# Nanobody design against a DUF6898 domain-containing protein

Target, a DUF6898 domain-containing protein from Rhodospirillaceae: MGTHQGNRPMTAKSSMPSRPREVLYEIRQSGAYMRVAAIDAETGIEAVMVGPASASLTTLQHNAARKLAFILSRNETPGR

Starting nanobody (both chains are numbered sequentially): EVQLVESGGGLVQPGGSLRLSCAASGYTVSTYRNGWYRQAPGKGREFVAAIMVDGITYYADSVKGRFTISRDNSKNTVYLQMNSLRAEDTAVYYCAATERGISGWKYWGQGTQVTVSS

Computed backbone of the complex, before any changes:
Amino acid sequence: MGTHQGNRPMTAKSSMPSRPREVLYEIRQSGAYMRVAAIDAETGIEAVMVGPASASLTTLQHNAARKLAFILSRNETPGR
Amino acid sequence: EVQLVESGGGLVQPGGSLRLSCAASGYTVSTYRNGWYRQAPGKGREFVAAIMVDGITYYADSVKGRFTISRDNSKNTVYLQMNSLRAEDTAVYYCAATERGISGWKYWGQGTQVTVSS
Repeated sequence: MGTHQGNRPMTAKSSMPSRPREVLYEIRQSGAYMRVAAIDAETGIEAVMVGPASASLTTLQHNAARKLAFILSRNETPGR
Repeated sequence: EVQLVESGGGLVQPGGSLRLSCAASGYTVSTYRNGWYRQAPGKGREFVAAIMVDGITYYADSVKGRFTISRDNSKNTVYLQMNSLRAEDTAVYYCAATERGISGWKYWGQGTQVTVSS
């Protein structure tokens, strides 16, 4: 057994869902607000964070990327 | 409706150059995210380059410094200039697009073959 997933159905889906993925950002300031989209390069799937235009862009990007990672993990292993 | 038509692929020697075009219809390229992807036989689809609505560009590490994505709004076309081509760049190249605020790449071209071989 060796602690590895072996040949169970989960291993067919476990093509490494937590792999480092390239994340792209699209930033748009609209008046008092800043909209930051984190986009998965492979699929184009996005997660968006909105905050005050005075907010830290780095923080908004980080949070958007975390939200994106959650969305992607759910899509790769639906029902888990 | 919305269509993406790719052109410019072909056979080229290592070190050579090609320019791929993705002609868009049914929307204005400057209001969409645009990207280039490639898929080699037996491998998954790989990100190559993207240009965001705000004009910011991104590149995969494997092509950075060699490839340039651009768009020409007057011709409604997105380009990929590929220089210093290598055998590992051999793949089918696809353009993709979606409007901002839409999750996922909504529109895809049918692909154009690039073969880098001596």

All structures and binding effects described here are predicted by computation, not measured in a laboratory.

1. Q: The binder's Y58, in CDR2, rests against target L24 and Y25 and hydrogen-bonds to the Y25 backbone. Might the Y58D variant be expected to bind more poorly than the starting design?

A: Yes, far poorer binding is expected, and the model cannot place it reliably. Aspartate is probably too short and too polar to cover this hydrophobic stretch of strand.

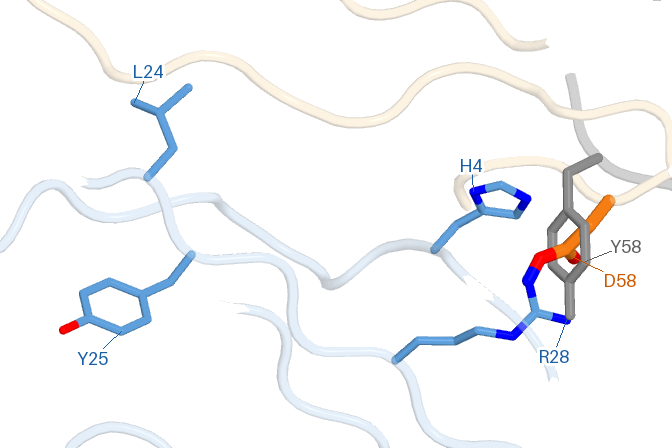
Y58D near target L24 and Y25, with the old side chain gray, the new one orange and target residues blue. Here and below, any dashes link polar atoms that lie close in one sampled model; the text goes by what most predictions agree on, which may be fewer bonds.

2. Q: The binder's R33, in CDR1, forms salt bridges with target E26 and E46 and lies against E26 and I39. For predicted binding, is R33M an upgrade or a downgrade?

A: A large downgrade, with no dependable bound structure. Methionine is long and flexible but uncharged, so it presumably leaves the glutamates without their partner.

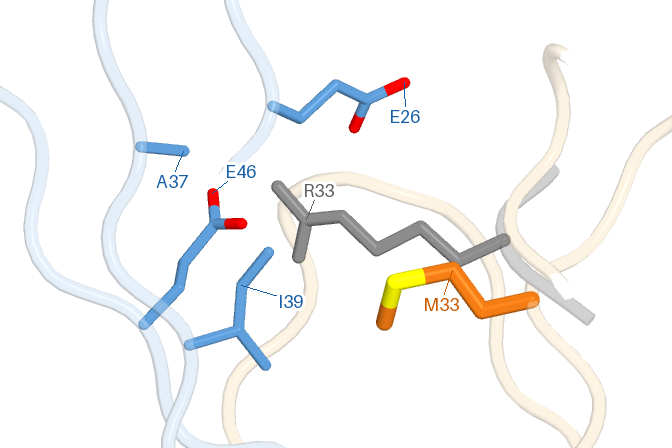
R33M with target E26, I39 and E46.

3. Q: Y58R puts arginine in place of the binder tyrosine that covers target L24 and Y25. Is the prediction stronger binding, weaker binding or no change?

A: Weaker binding. R58 still touches L24, forms a salt bridge with target E22 and hydrogen-bonds to the V23 backbone, but loses Y25. Binder D61 also comes near the like-charged E22. The new salt bridge apparently cannot make up for the tyrosine's fit.

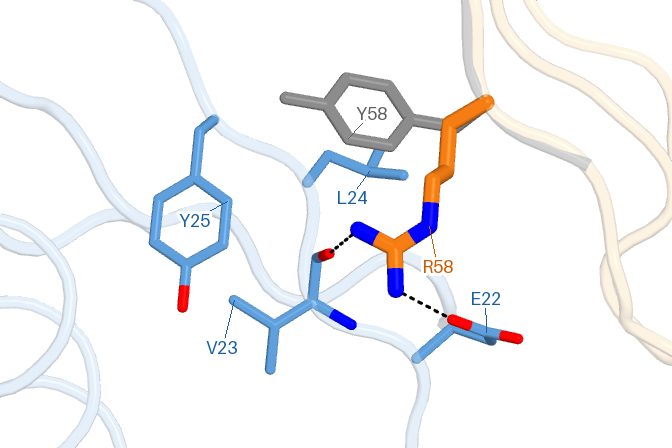
Y58R with target E22, V23, L24 and Y25.

4. Q: The binder's D54, in CDR2, hydrogen-bonds to the target's I27 backbone and sits near the like-charged E26, while Y58 covers L24 and Y25. Is the D54E, Y58I variant predicted to bind more tightly or more loosely than the running best?

A: Much more loosely, and its placement is uncertain. Glutamate may overreach the backbone bond, and isoleucine lacks tyrosine's ring and hydroxyl. Either could be responsible.

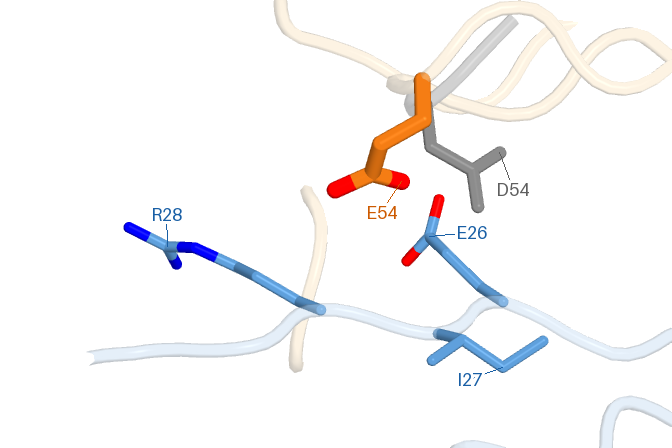
D54E with target E26, I27 and R28.

5. Q: R33D reverses the binder charge that pairs with target E26 and E46, and D54S shortens the residue bonded to the I27 backbone. Might this variant be expected to bind more poorly?

A: Yes, much more poorly; no credible complex emerges. An aspartate facing glutamates should be repelled, which fits step 2, although the share due to D54S is unknown.

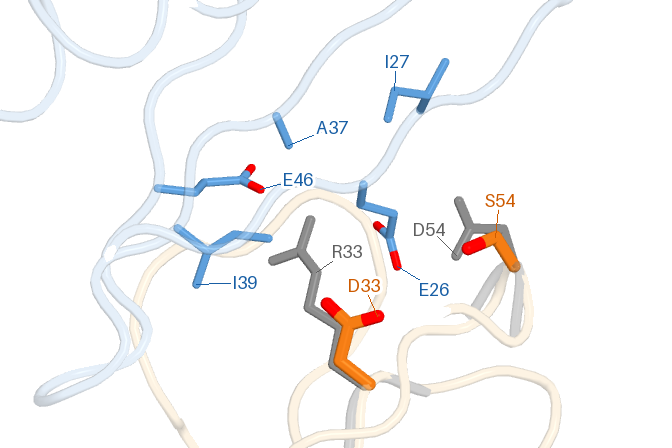
R33D and D54S with target E26, I27, I39 and E46.

6. Q: The binder's W105, in CDR3, leans on target T43 and G44 and shares a backbone hydrogen bond with T43. Is W105T a predicted upgrade or downgrade?

A: Neither; it is a sideways move, and W105 stays. T105 makes no lasting contact and the binder shifts. Its S103 and G104 lose hydrogen bonds to target E46 and G44, while its K106 gains one to the A41 backbone, which may compensate.

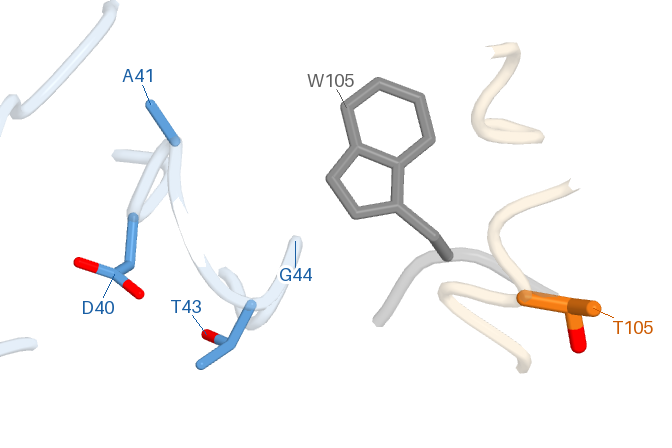
W105T with target A41, T43 and G44.

7. Q: The binder's Y59, in CDR2, only grazes target E22. Where does Y59S fall in the predictions: stronger, weaker or unchanged?

A: Stronger, and this variant becomes the running best. S59 is just as marginal a neighbor of E22, so the contacts do not explain the gain.

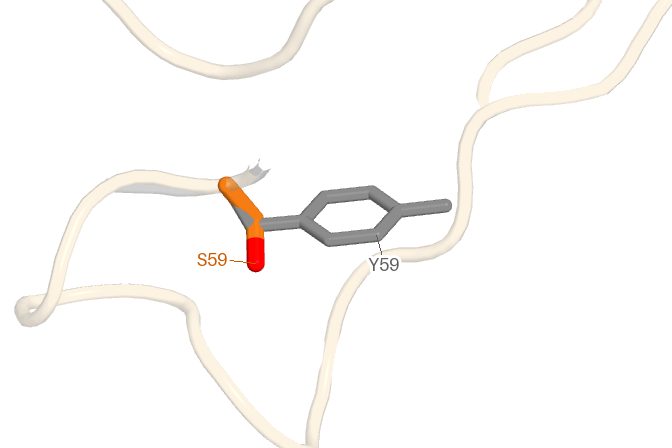
Y59S, with no target residue close enough to draw.

8. Q: The binder's T31, in CDR1, has no persistent contact with the target. Is the T31D variant modelled as tighter or looser than the running best?

A: Neither; predicted affinity is about the same, and T31 is kept. D31 also stays clear of the target, probably why its charge matters little. The binder's framework Y37 stops packing against target A41, at no evident cost.

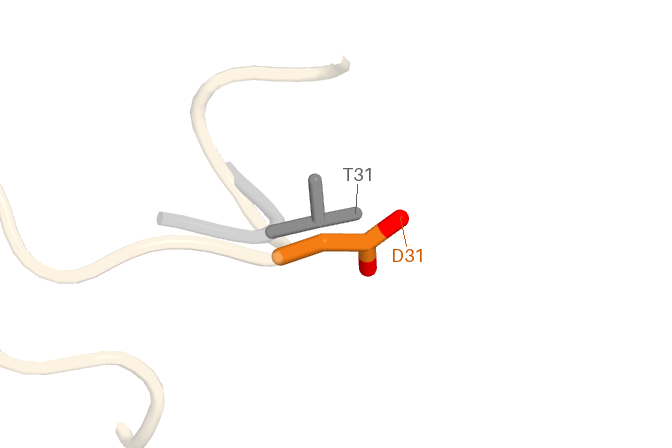
T31D, with no target residue within drawing range.

9. Q: The binder's M52, in CDR2, lies against target E26. Might M52Q be expected to weaken binding?

A: Yes, greatly, and the model finds no trustworthy arrangement. Glutamine is similar in size but polar. With target L24 and I39 nearby, this spot probably calls for a hydrophobic side chain despite the glutamate.

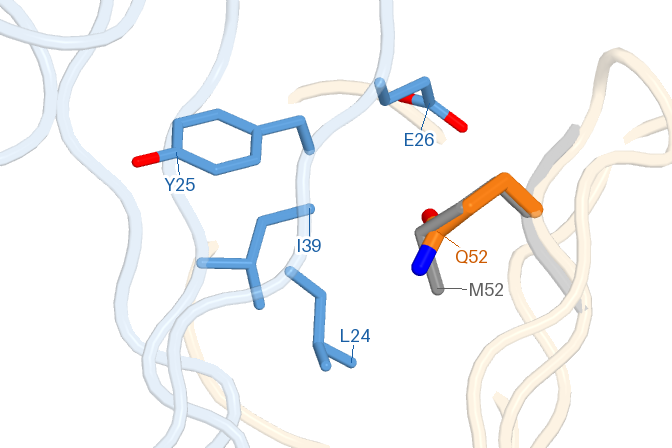
M52Q with target L24, E26 and I39.

10. Q: The binder's R33 pairs with target E26 and E46, touches I39 and sits near the like-charged R35, while M52 rests on E26. Are R33Y and M52N together a predicted upgrade or downgrade?

A: A large downgrade, leaving the binding mode unresolved. The pair removes the positive charge and makes position 52 polar. Similar changes were each costly in steps 2 and 9, so both may contribute.

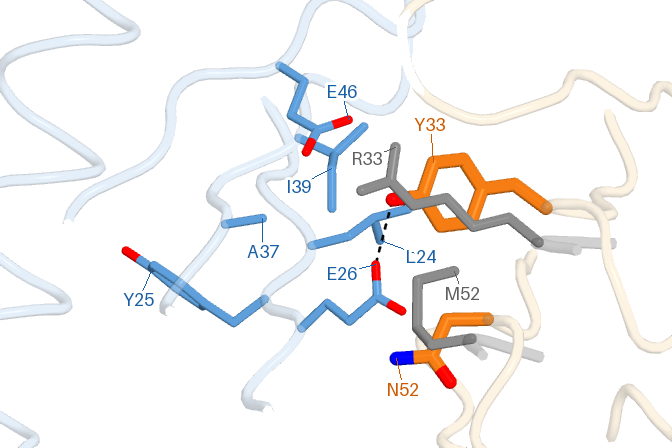
R33Y and M52N with target L24, E26, I39 and E46.

11. Q: D54K replaces the binder's link to the target's I27 backbone, and Y58N replaces the ring on L24 and Y25. Is the computed result stronger binding, weaker binding or no change?

A: Far weaker binding, without a well-defined complex. Lysine might seem suited to the nearby E26, but it cannot accept a hydrogen bond as aspartate does, and asparagine offers little surface to L24. The effects cannot be separated.

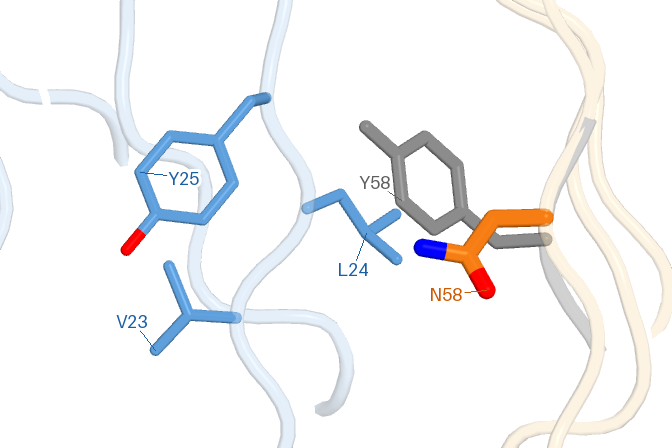
Y58N with target V23, L24 and Y25.

12. Q: Y58L puts leucine where the binder's tyrosine meets target L24 and bonds to the Y25 backbone. Is the variant predicted to be tighter or looser than the running best?

A: Far looser, with no convincing docked position. Hydrophobicity alone seems insufficient. Tyrosine and arginine, the residues that support a defined complex here, both have the reach to hydrogen-bond to the target's backbone.

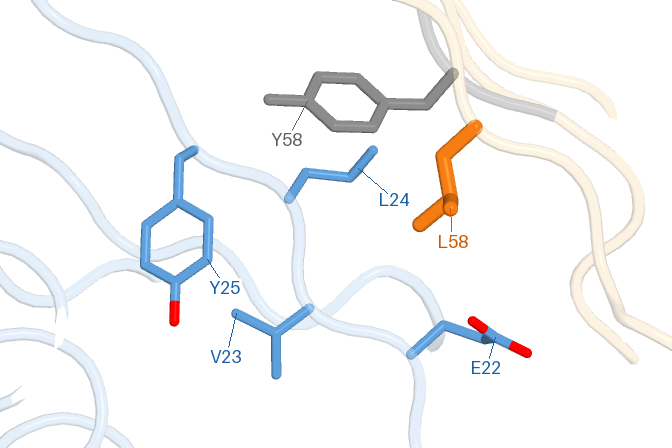
Y58L with target E22, V23, L24 and Y25.

13. Q: In the binder's CDR2, M52 rests on target E26 and I56 just brushes I27. Might the M52L, I56S variant be expected to bind more poorly?

A: No; it should bind better, and both replacements join Y59S in the running best. L52 contacts target L24 and I39 as well as E26, while S56 only skims Y25. Binder Y37 and Y58 lose their packing on A41 and Y25, respectively. Leucine filling a hydrophobic patch is a plausible reason, but neither replacement is tested alone.

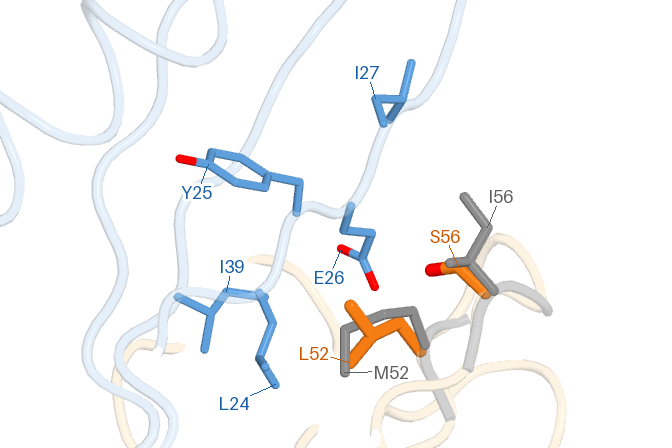
M52L and I56S with target L24, Y25, E26, I27 and I39.

14. Q: The binder's D54 now presses against the like-charged target E26 and still bonds to the I27 backbone. For predicted binding, is D54N an upgrade or a downgrade?

A: A downgrade. N54 keeps the I27 bond and hydrogen-bonds to E26 through its own backbone, but neither it nor binder R33 packs against E26 any longer. The lost packing may outweigh any relief from repulsion.

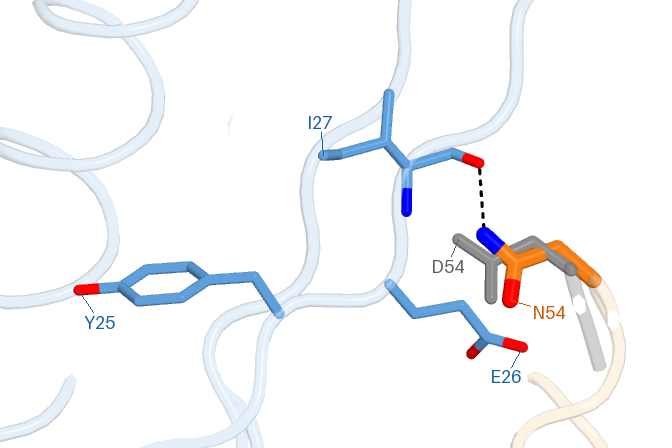
D54N with target Y25, E26 and I27.

15. Q: Binder T31 still makes no regular contact with the target. Applied to the present running best, is T31D predicted to strengthen binding, weaken it or leave it unchanged?

A: Leave it about unchanged, so it is not adopted. D31 again finds no partner, suggesting that this position lies outside the working interface.

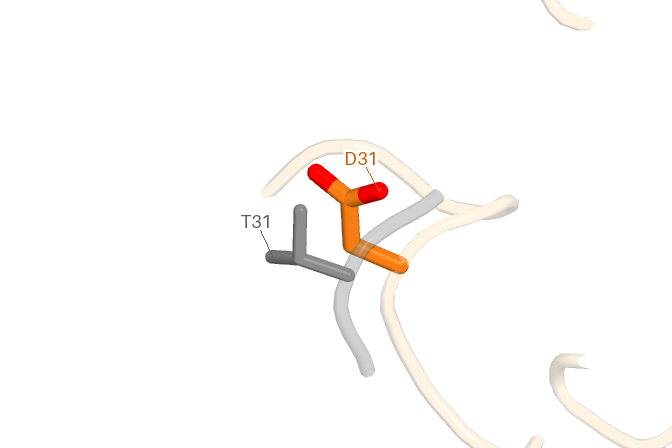
T31D, with no target residue near enough to show.

16. Q: The binder's W105 lies over target T43 and G44. Is the W105Q variant expected to be tighter or looser than the running best?

A: Looser. Q105 does not settle on the target. Binder K106 picks up T43, but R33, L52 and R100 lose packing against target E26, I39 and R28, respectively. Threonine was tolerated in an earlier design, with a shifted pose, so the cost may lie in these wider losses more than in the missing ring.

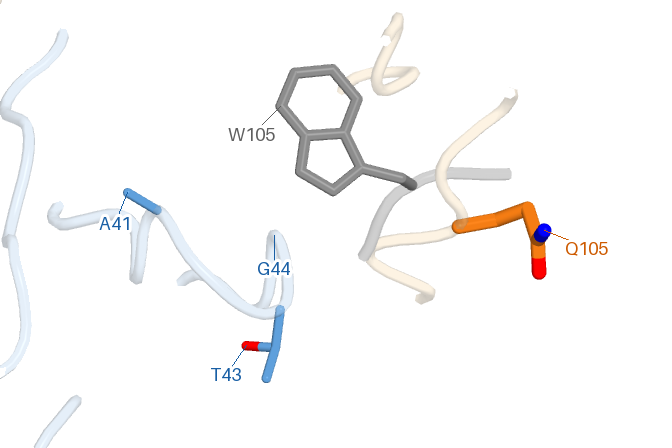
W105Q with target A41, T43 and G44.

17. Q: The binder's R33 bridges target E26 and E46 and touches I39, close to R35. Might R33Q be expected to bind more poorly?

A: Yes, far more poorly, and the model cannot settle on a complex. Glutamine can donate hydrogen bonds but carries no charge. Together with methionine's result, this points to the salt bridges as arginine's main contribution.

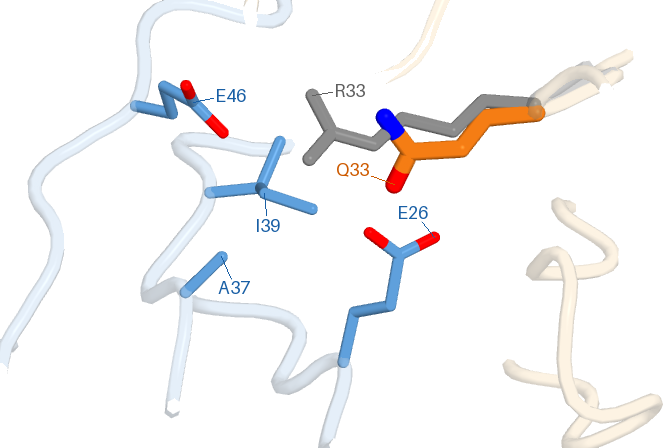
R33Q with target E26, I39 and E46.

18. Q: The binder's L52 nestles against target L24, E26 and I39. Is L52I a predicted upgrade or downgrade?

A: A large downgrade. I52 reaches only E26, binder D54 loses its packing on E26, and binder D61 approaches the like-charged target E22. Isoleucine branches closer to the backbone than leucine or methionine, and that shape probably fits poorly here.

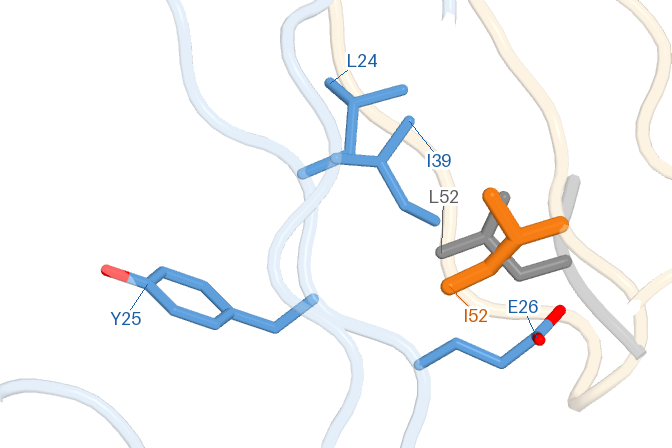
L52I with target L24, E26 and I39.

19. Q: The binder's S103, in CDR3, hydrogen-bonds to the backbone of target E46. Does S103L sort as a stronger binder, a weaker binder or no change in the predictions?

A: A stronger binder, and the replacement is kept. L103 makes only glancing contact with target I45, but binder G101 gains a backbone-to-backbone hydrogen bond with E46. Binder R100 loses its packing on R28, and G104 its bond to G44. The gain may come from the loop resettling more than from leucine's own contact.

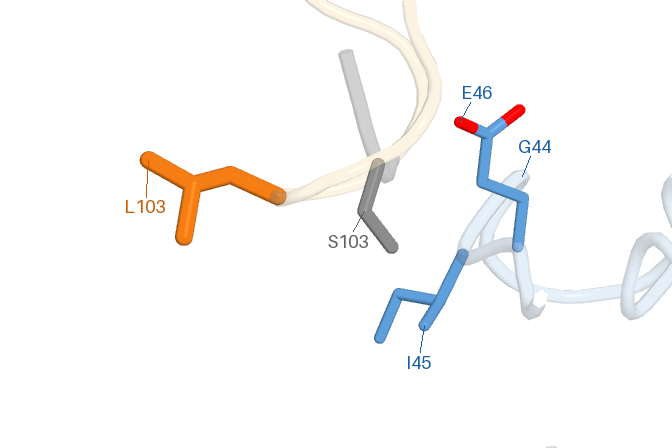
S103L with target G44, I45 and E46.

The best design overall carries M52L, I56S, Y59S and S103L. It is predicted to bind far better than the starting nanobody, with a confidently modelled interface.

Final sequence: EVQLVESGGGLVQPGGSLRLSCAASGYTVSTYRNGWYRQAPGKGREFVAAILVDGSTYSADSVKGRFTISRDNSKNTVYLQMNSLRAEDTAVYYCAATERGILGWKYWGQGTQVTVSS

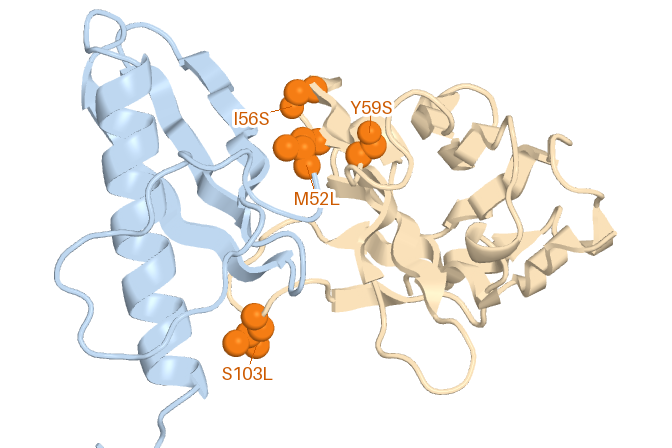
The final complex, with the target pale blue, the binder pale orange and side chains that differ from the start as orange spheres.

Against this target, the predictions favor arginine at binder position 33, pairing with target E26 and E46. They favor leucine at 52, against target L24, E26 and I39, and tyrosine at 58, covering L24 and bonding to the Y25 backbone. Aspartate is preferred at 54, where it bonds to the I27 backbone, despite the neighboring E26.

Around this core, binder F47 packs against target E22, L24 and A41, Y37 bonds to the A41 backbone, and V53 holds E26, though none of these is varied. In CDR3, the predictions favor leucine at 103, with G101 bonded to target E46, and tryptophan at 105 over T43 and G44, though threonine is tolerated there in the starting design. Serine at 59 helps for unclear reasons, serine at 56 is supported only alongside L52, and position 31 appears indifferent to aspartate.

The predictions argue against removing or reversing the charge at 33, placing a polar residue or isoleucine at 52, giving up the tyrosine at 58, or using asparagine at 54 or glutamine at 105.